The target, a carrier domain-containing protein from Bacillus (possibly just one domain of it): MLAKRIEEFIKDEVFMEESIDTIPGDLDLITTGVLNSLSVMKLIGYVEGLKNVKFKEEEIVIDNFSSINKVVEFINKQ

The starting binder, a 123-residue nanobody: QVQLQESGGGLVQAGGSLRLSCAASGRTFILDAMGWFRQAPGKEREFVTAIEVSDGRTNYADSVKGRFTISRDNAKNTAYLQMNSLKPEDTAVYYCAGLEFNIEGGILRPIYWGQGTQVTVSS

Numbering runs sequentially along each chain, without an antibody scheme. All structures and outcomes here were computed, with binding judged from predicted interfaces rather than measured.

The site centred on a helical stretch of the target carrying S37, L38, V40, M41 and K42, flanked by I30 and a hydrophobic run from I60 to I62. The binder's framework residues F37 and F47 lay against target M41, and its R45 formed a salt bridge with target E48. In CDR2, binder E52 and N59 met target L38 and K42, respectively. CDR3 covered much of the rest, with binder L99 and F101 on target S37 and V40, and binder L108, R109 and I111 along the hydrophobic run. Each round mutated the best binder so far, the incumbent.

## Round 1: two sites in CDR3

With A97->M and I103->T, the modelled interaction got stronger. Binder A97 had only grazed target M41, whereas the longer, flexible methionine packed against it. The smaller T103 gave up isoleucine's contact with target I30, and binder R45 no longer sat near the like charge of target K54. Either change to the surroundings could have mattered, as could the new packing. Both mutations were carried forward.

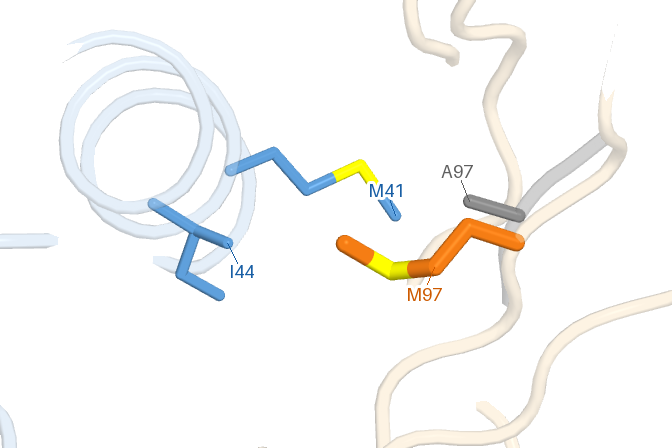
A97->M beside target M41 and I44, with the old side chain gray, the new one orange and target residues blue. Dashes in these pictures mark polar contacts in a single prediction; the text goes by what most predictions agree on, which may be fewer bonds.

## Round 2: position 97

The reversion M97->A decreased predicted affinity. Packing on target M41 dwindled to a graze, binder R45 again approached target K54, and binder R109 lost a backbone hydrogen bond to target I62. Although binder T103 now reached target I30, methionine was the better residue at 97 in this background, and it stayed.

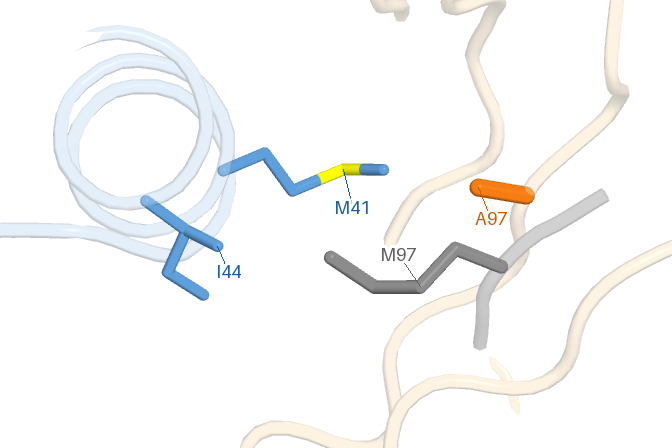
M97->A with target M41 and I44.

## Round 3: positions 33 and 109

A33->S together with R109->F gave a poorer predicted binder. Position 33 in CDR1 remained at the edge of the interface. Binder R109 had packed on target I62, hydrogen-bonded to its backbone and formed a salt bridge with target D63. Phenylalanine packed on target I60 and I62 and moved the backbone bond to I60, but could not replace the charge pair. That loss may have contributed, and neither mutation was kept.

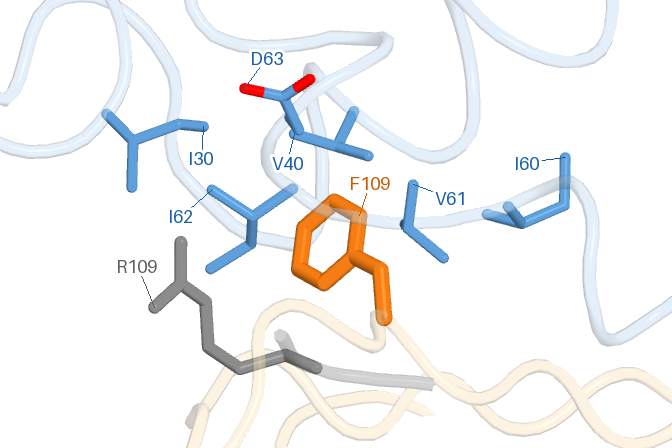
R109->F among target I30, V40, I60, V61, I62 and D63.

## Round 4: position 109

On its own, R109->L was expected to hurt. Leucine kept the packing on target I62 but lost both the backbone hydrogen bond and the salt bridge, and binder L108 slipped off target D63. In this loop, leucine apparently gained nothing to offset those losses. The incumbent stood.

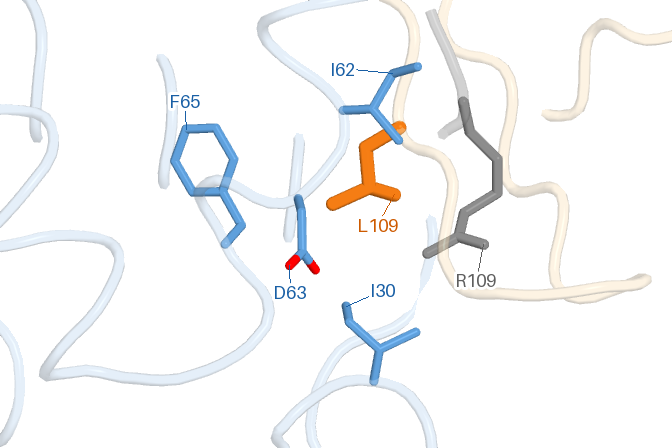
R109->L near target I30, I62, D63 and F65.

## Round 5: three sites in CDR3

Combining M97->A, R109->L and P110->Q increased predicted affinity greatly. Binder A97 again only grazed target M41, but L109 now packed against target I60, V61, I62 and F65. Where proline had brushed target I60 and V61, binder Q110 hydrogen-bonded to the backbone of target E57. Framework residues Q39 and Y95 also gained hydrogen bonds to target K54.

The first two mutations had each been unfavourable alone, so context mattered. Proline restricts the backbone, and replacing it may have let leucine settle into the hydrophobic patch, although P110->Q was never tested singly. All three entered the incumbent.

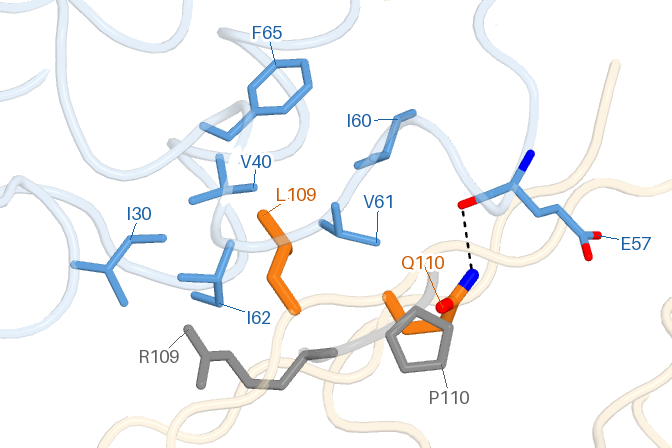
R109->L and P110->Q with target I30, V40, E57, I60, V61, I62 and F65.

## Round 6: positions 107, 110 and 111

The modelled interaction became much weaker with I107->V, Q110->E and I111->V. Binder V107 lost its packing on target T31 and I62, while V111 still met target I60. Glutamate at 110 lost the bond to the target E57 backbone, as one might expect: it lacks glutamine's side-chain hydrogen-bond donor and brings negative charge toward an acidic residue. Both framework bonds to target K54 vanished too. The blame could not be divided, and the set was dropped.

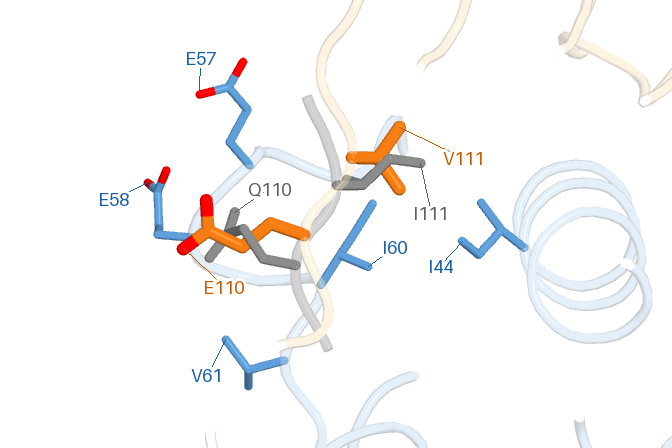
I111->V and Q110->E near target I44, E57, E58, I60 and V61.

## Round 7: one site in each CDR

G35->E, T58->M and F101->L produced a far poorer predicted binder. Binder E35 pressed a charged side chain against hydrophobic target M41, and M58 made no lasting contact. L101 kept target S37 and V40 but lost I30 and N36, which the aromatic ring had reached. The pose shifted, taking binder F37 off target M41, I44 and G45. Crowding at 35 and reduced coverage at 101 were both plausible causes. None was retained.

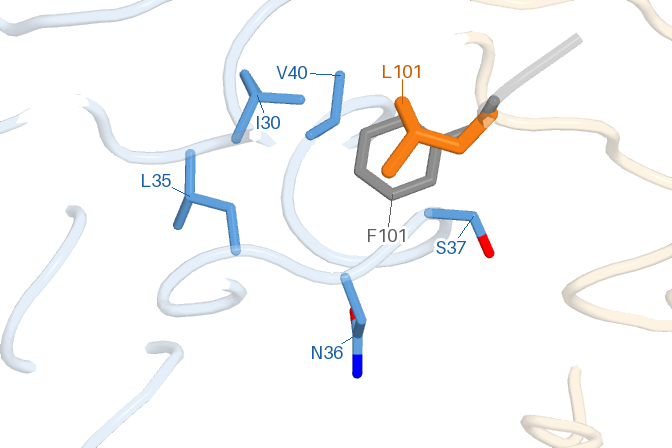
F101->L against target I30, L35, N36, S37 and V40.

## Round 8: positions 33, 59 and 109

Predicted affinity fell sharply with A33->Y, N59->I and L109->W. The model could not place this variant reliably, so there were no new contacts to interpret. Isoleucine could not have reproduced binder N59's side-chain hydrogen bonding to target K42, and the two large rings may have been hard to accommodate, particularly where L109 had fitted among four hydrophobic target residues. The incumbent was unchanged.

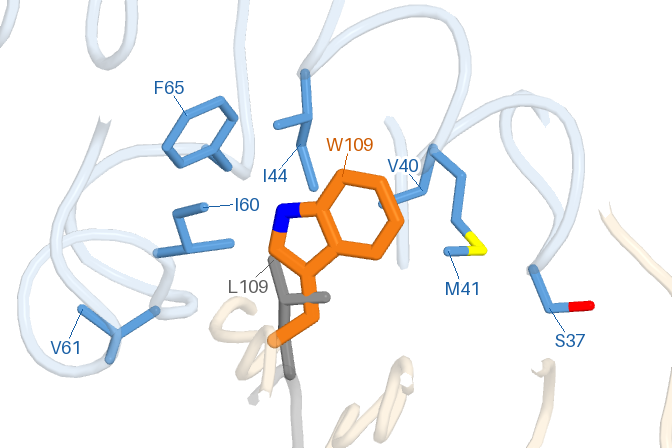
L109->W laid onto the earlier design's pose, with target S37, V40, M41, I44, I60, V61 and F65.

## Round 9: positions 59 and 101

The pair N59->W and F101->Y was expected to hurt substantially. Binder W59 still packed on target K42 but lost the hydrogen bond to it and the contact with target L38. Y101 kept the ring's contacts and added packing and a backbone hydrogen bond at target L35. The visible losses were at 59, though a cost of burying tyrosine's hydroxyl could not be excluded. Both were discarded.

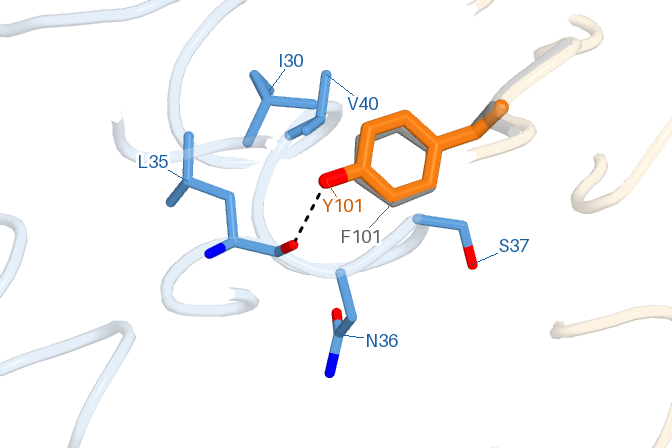
F101->Y with target I30, L35, N36, S37 and V40.

## Round 10: position 111

I111->P made the modelled interaction far weaker. Proline still touched target I60, but the damage appeared elsewhere: binder Q39 lost its bond to target K54, and binder E44 left target G49 and N52. Proline's constrained backbone may have distorted the end of CDR3 and changed how the framework sat. Isoleucine remained.

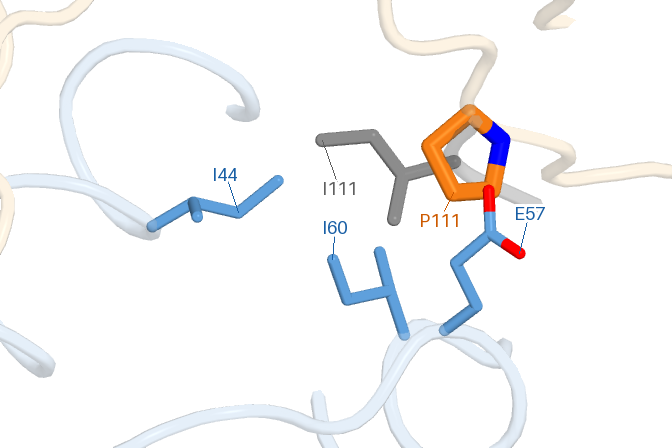
I111->P beside target I44, E57 and I60.

## Round 11: position 108

L108->E left predicted affinity essentially unchanged. By this stage binder L108 only brushed target I62, and glutamate did the same. A position so lightly engaged could probably keep a charge in solvent at little cost. The mutation was not adopted.

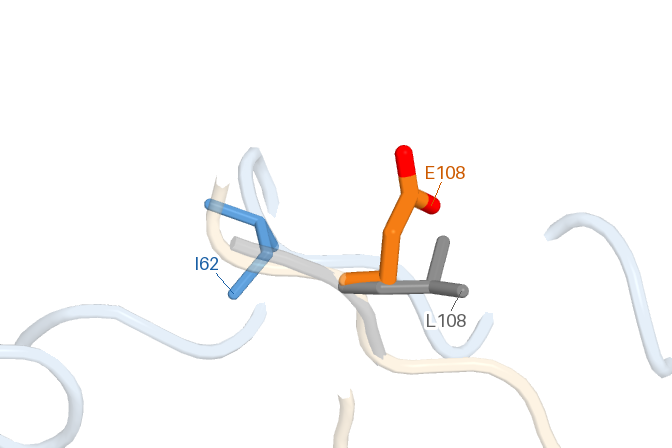
L108->E next to target I62.

## Round 12: position 107

I107->G yielded a better predicted binder. Isoleucine had packed on target T31 and I62, whereas glycine made only glancing contact with them and with target I30. Meanwhile, binder L109 gained packing on target I30. Removing the side chain altogether may have given the loop room or flexibility to seat L109 more fully, a freedom that the branched valine of round 6 would not have offered. G107 was carried forward.

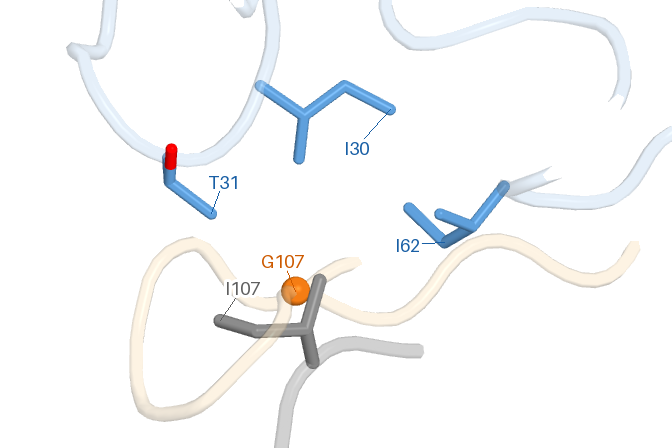
I107->G with target I30, T31 and I62.

## Round 13: positions 32 and 59

With D32->V and N59->E, the modelled interaction stayed about the same. Position 32 only skimmed target S37 in either form. Binder E59 kept the packing on target L38 and K42 and exchanged the hydrogen bond to K42 for a salt bridge, while binder F101 lost a contact with target L35. A surface charge pair competes with water and may be worth little more than the bond it replaces. The incumbent held.

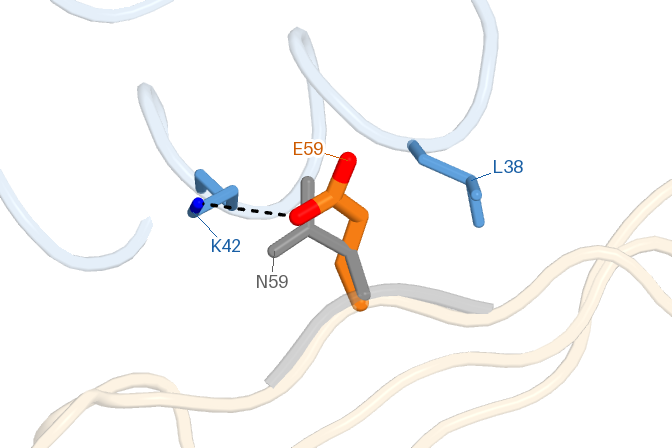
N59->E facing target L38 and K42.

## Round 14: positions 35, 51 and 103

G35->Q, I51->V and T103->R decreased predicted affinity steeply, and no dependable pose emerged. In the incumbent, binder G35 and I51 had grazed target M41 and L38, respectively, and T103 had packed on target I30. Glutamine may have crowded target M41, or arginine may have suited hydrophobic I30 poorly, but the causes could not be separated. All three were set aside.

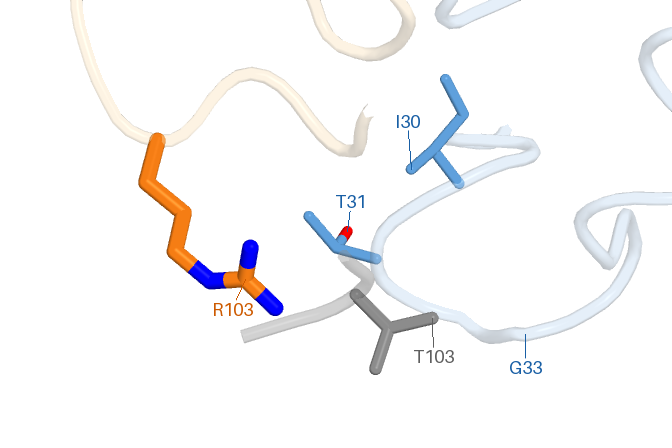
T103->R laid onto the earlier design's pose, near target I30, T31 and G33.

## Round 15: position 99

The single mutation L99->F was expected to hurt a great deal. Leucine had packed on target S37 and M41, and phenylalanine kept only M41. The pose moved, costing binder F37 its contacts with target I44 and G45, and binder Q39 its bond to target K54. New CDR2 contacts with target N36 and L38 did not compensate. The rigid ring was probably too bulky for this central position, and leucine stayed.

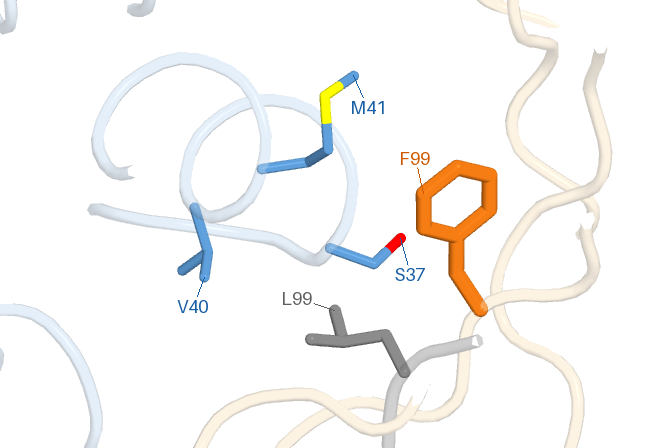
L99->F against target S37, V40 and M41.

## Round 16: positions 35 and 101

G35->V with F101->Q gave a much poorer predicted binder, whose position on the target was uncertain. Binder F101 had spanned target I30, L35, N36, S37 and V40, a surface that polar glutamine would probably cover less well. Valine also added bulk close to target M41. Every variant with a side chain at 35 had fared badly, though always alongside other mutations. Neither change was kept.

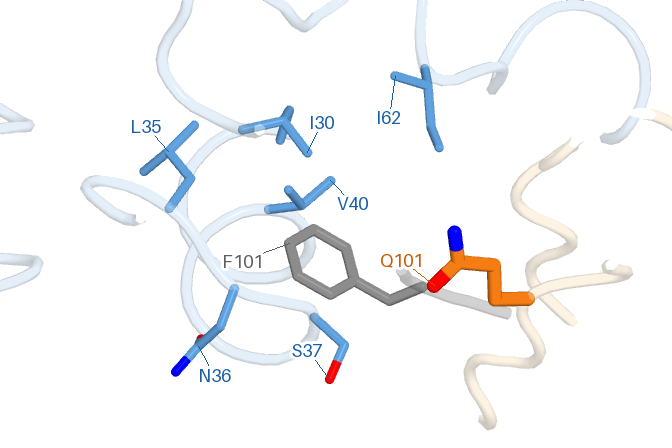
F101->Q laid among target I30, L35, N36, S37, V40 and I62.

## Round 17: position 111

With I111->K, predicted affinity dropped markedly, and the model found no convincing arrangement of the complex. Binder I111 had packed on target I60, so lysine presumably brought a charge into a hydrophobic contact. Together with the proline result, this suggested that the position needed both nonpolar packing and an undistorted backbone. The mutation was not taken up.

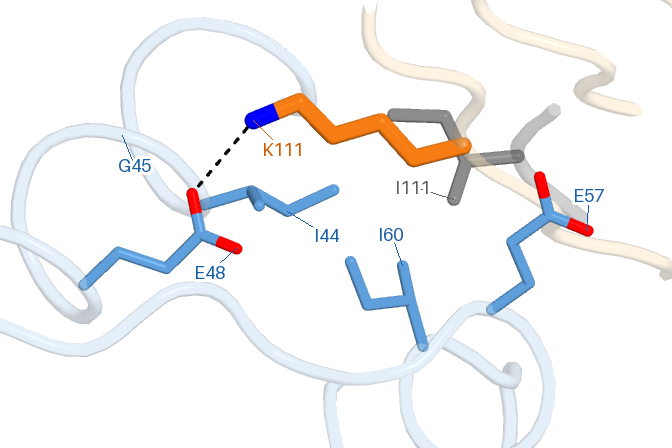
I111->K near target I44, G45, E48, E57 and I60.

## The resulting design

The best design overall was the incumbent from round 12: QVQLQESGGGLVQAGGSLRLSCAASGRTFILDAMGWFRQAPGKEREFVTAIEVSDGRTNYADSVKGRFTISRDNAKNTAYLQMNSLKPEDTAVYYCAGLEFNTEGGGLLQIYWGQGTQVTVSS

It carried I103->T, I107->G, R109->L and P110->Q. It was a far better predicted binder than the start, and its interface was modelled with confidence.

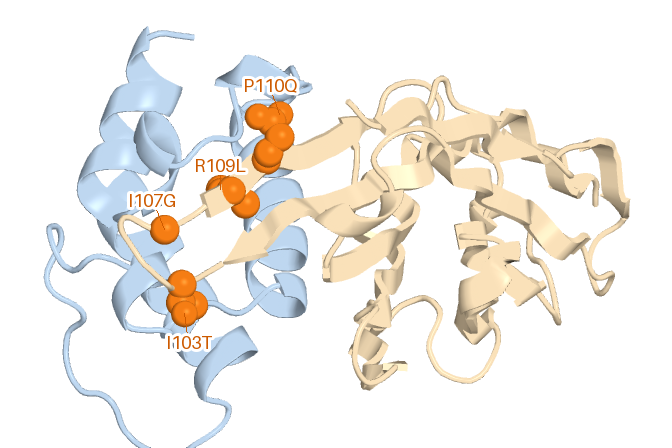
The whole final complex, with the target pale blue, the binder pale orange and side chains that differ from the start as orange spheres.

## What this target wants

The predictions favour closely fitted hydrophobic side chains at the centre. Binder F37, F47 and L99 surround target M41, F101 covers the surface from target I30 to V40, and I111 rests on target I60. Leucine at 109 fills the patch formed by target I30, V40, I60, V61, I62 and F65, but it was favoured only in designs with glutamine at 110 and alanine at 97. Glycine at 107 improved that arrangement further.

Around this core, the predictions favour polar partners: binder Q110 and W113 for the target backbone at E57 and F55, Q39 and Y95 for target K54, and R45 for target E48. Asparagine or glutamate at binder 59 appears to suit target K42, and positions 32 and 108 seem tolerant.

The clearest things to avoid are phenylalanine at binder 99 and proline or lysine at 111. On less direct evidence, from combined mutations, the predictions also favour keeping binder G35, F101 and Q110, and avoiding large aromatic rings at 33, 59 and 109.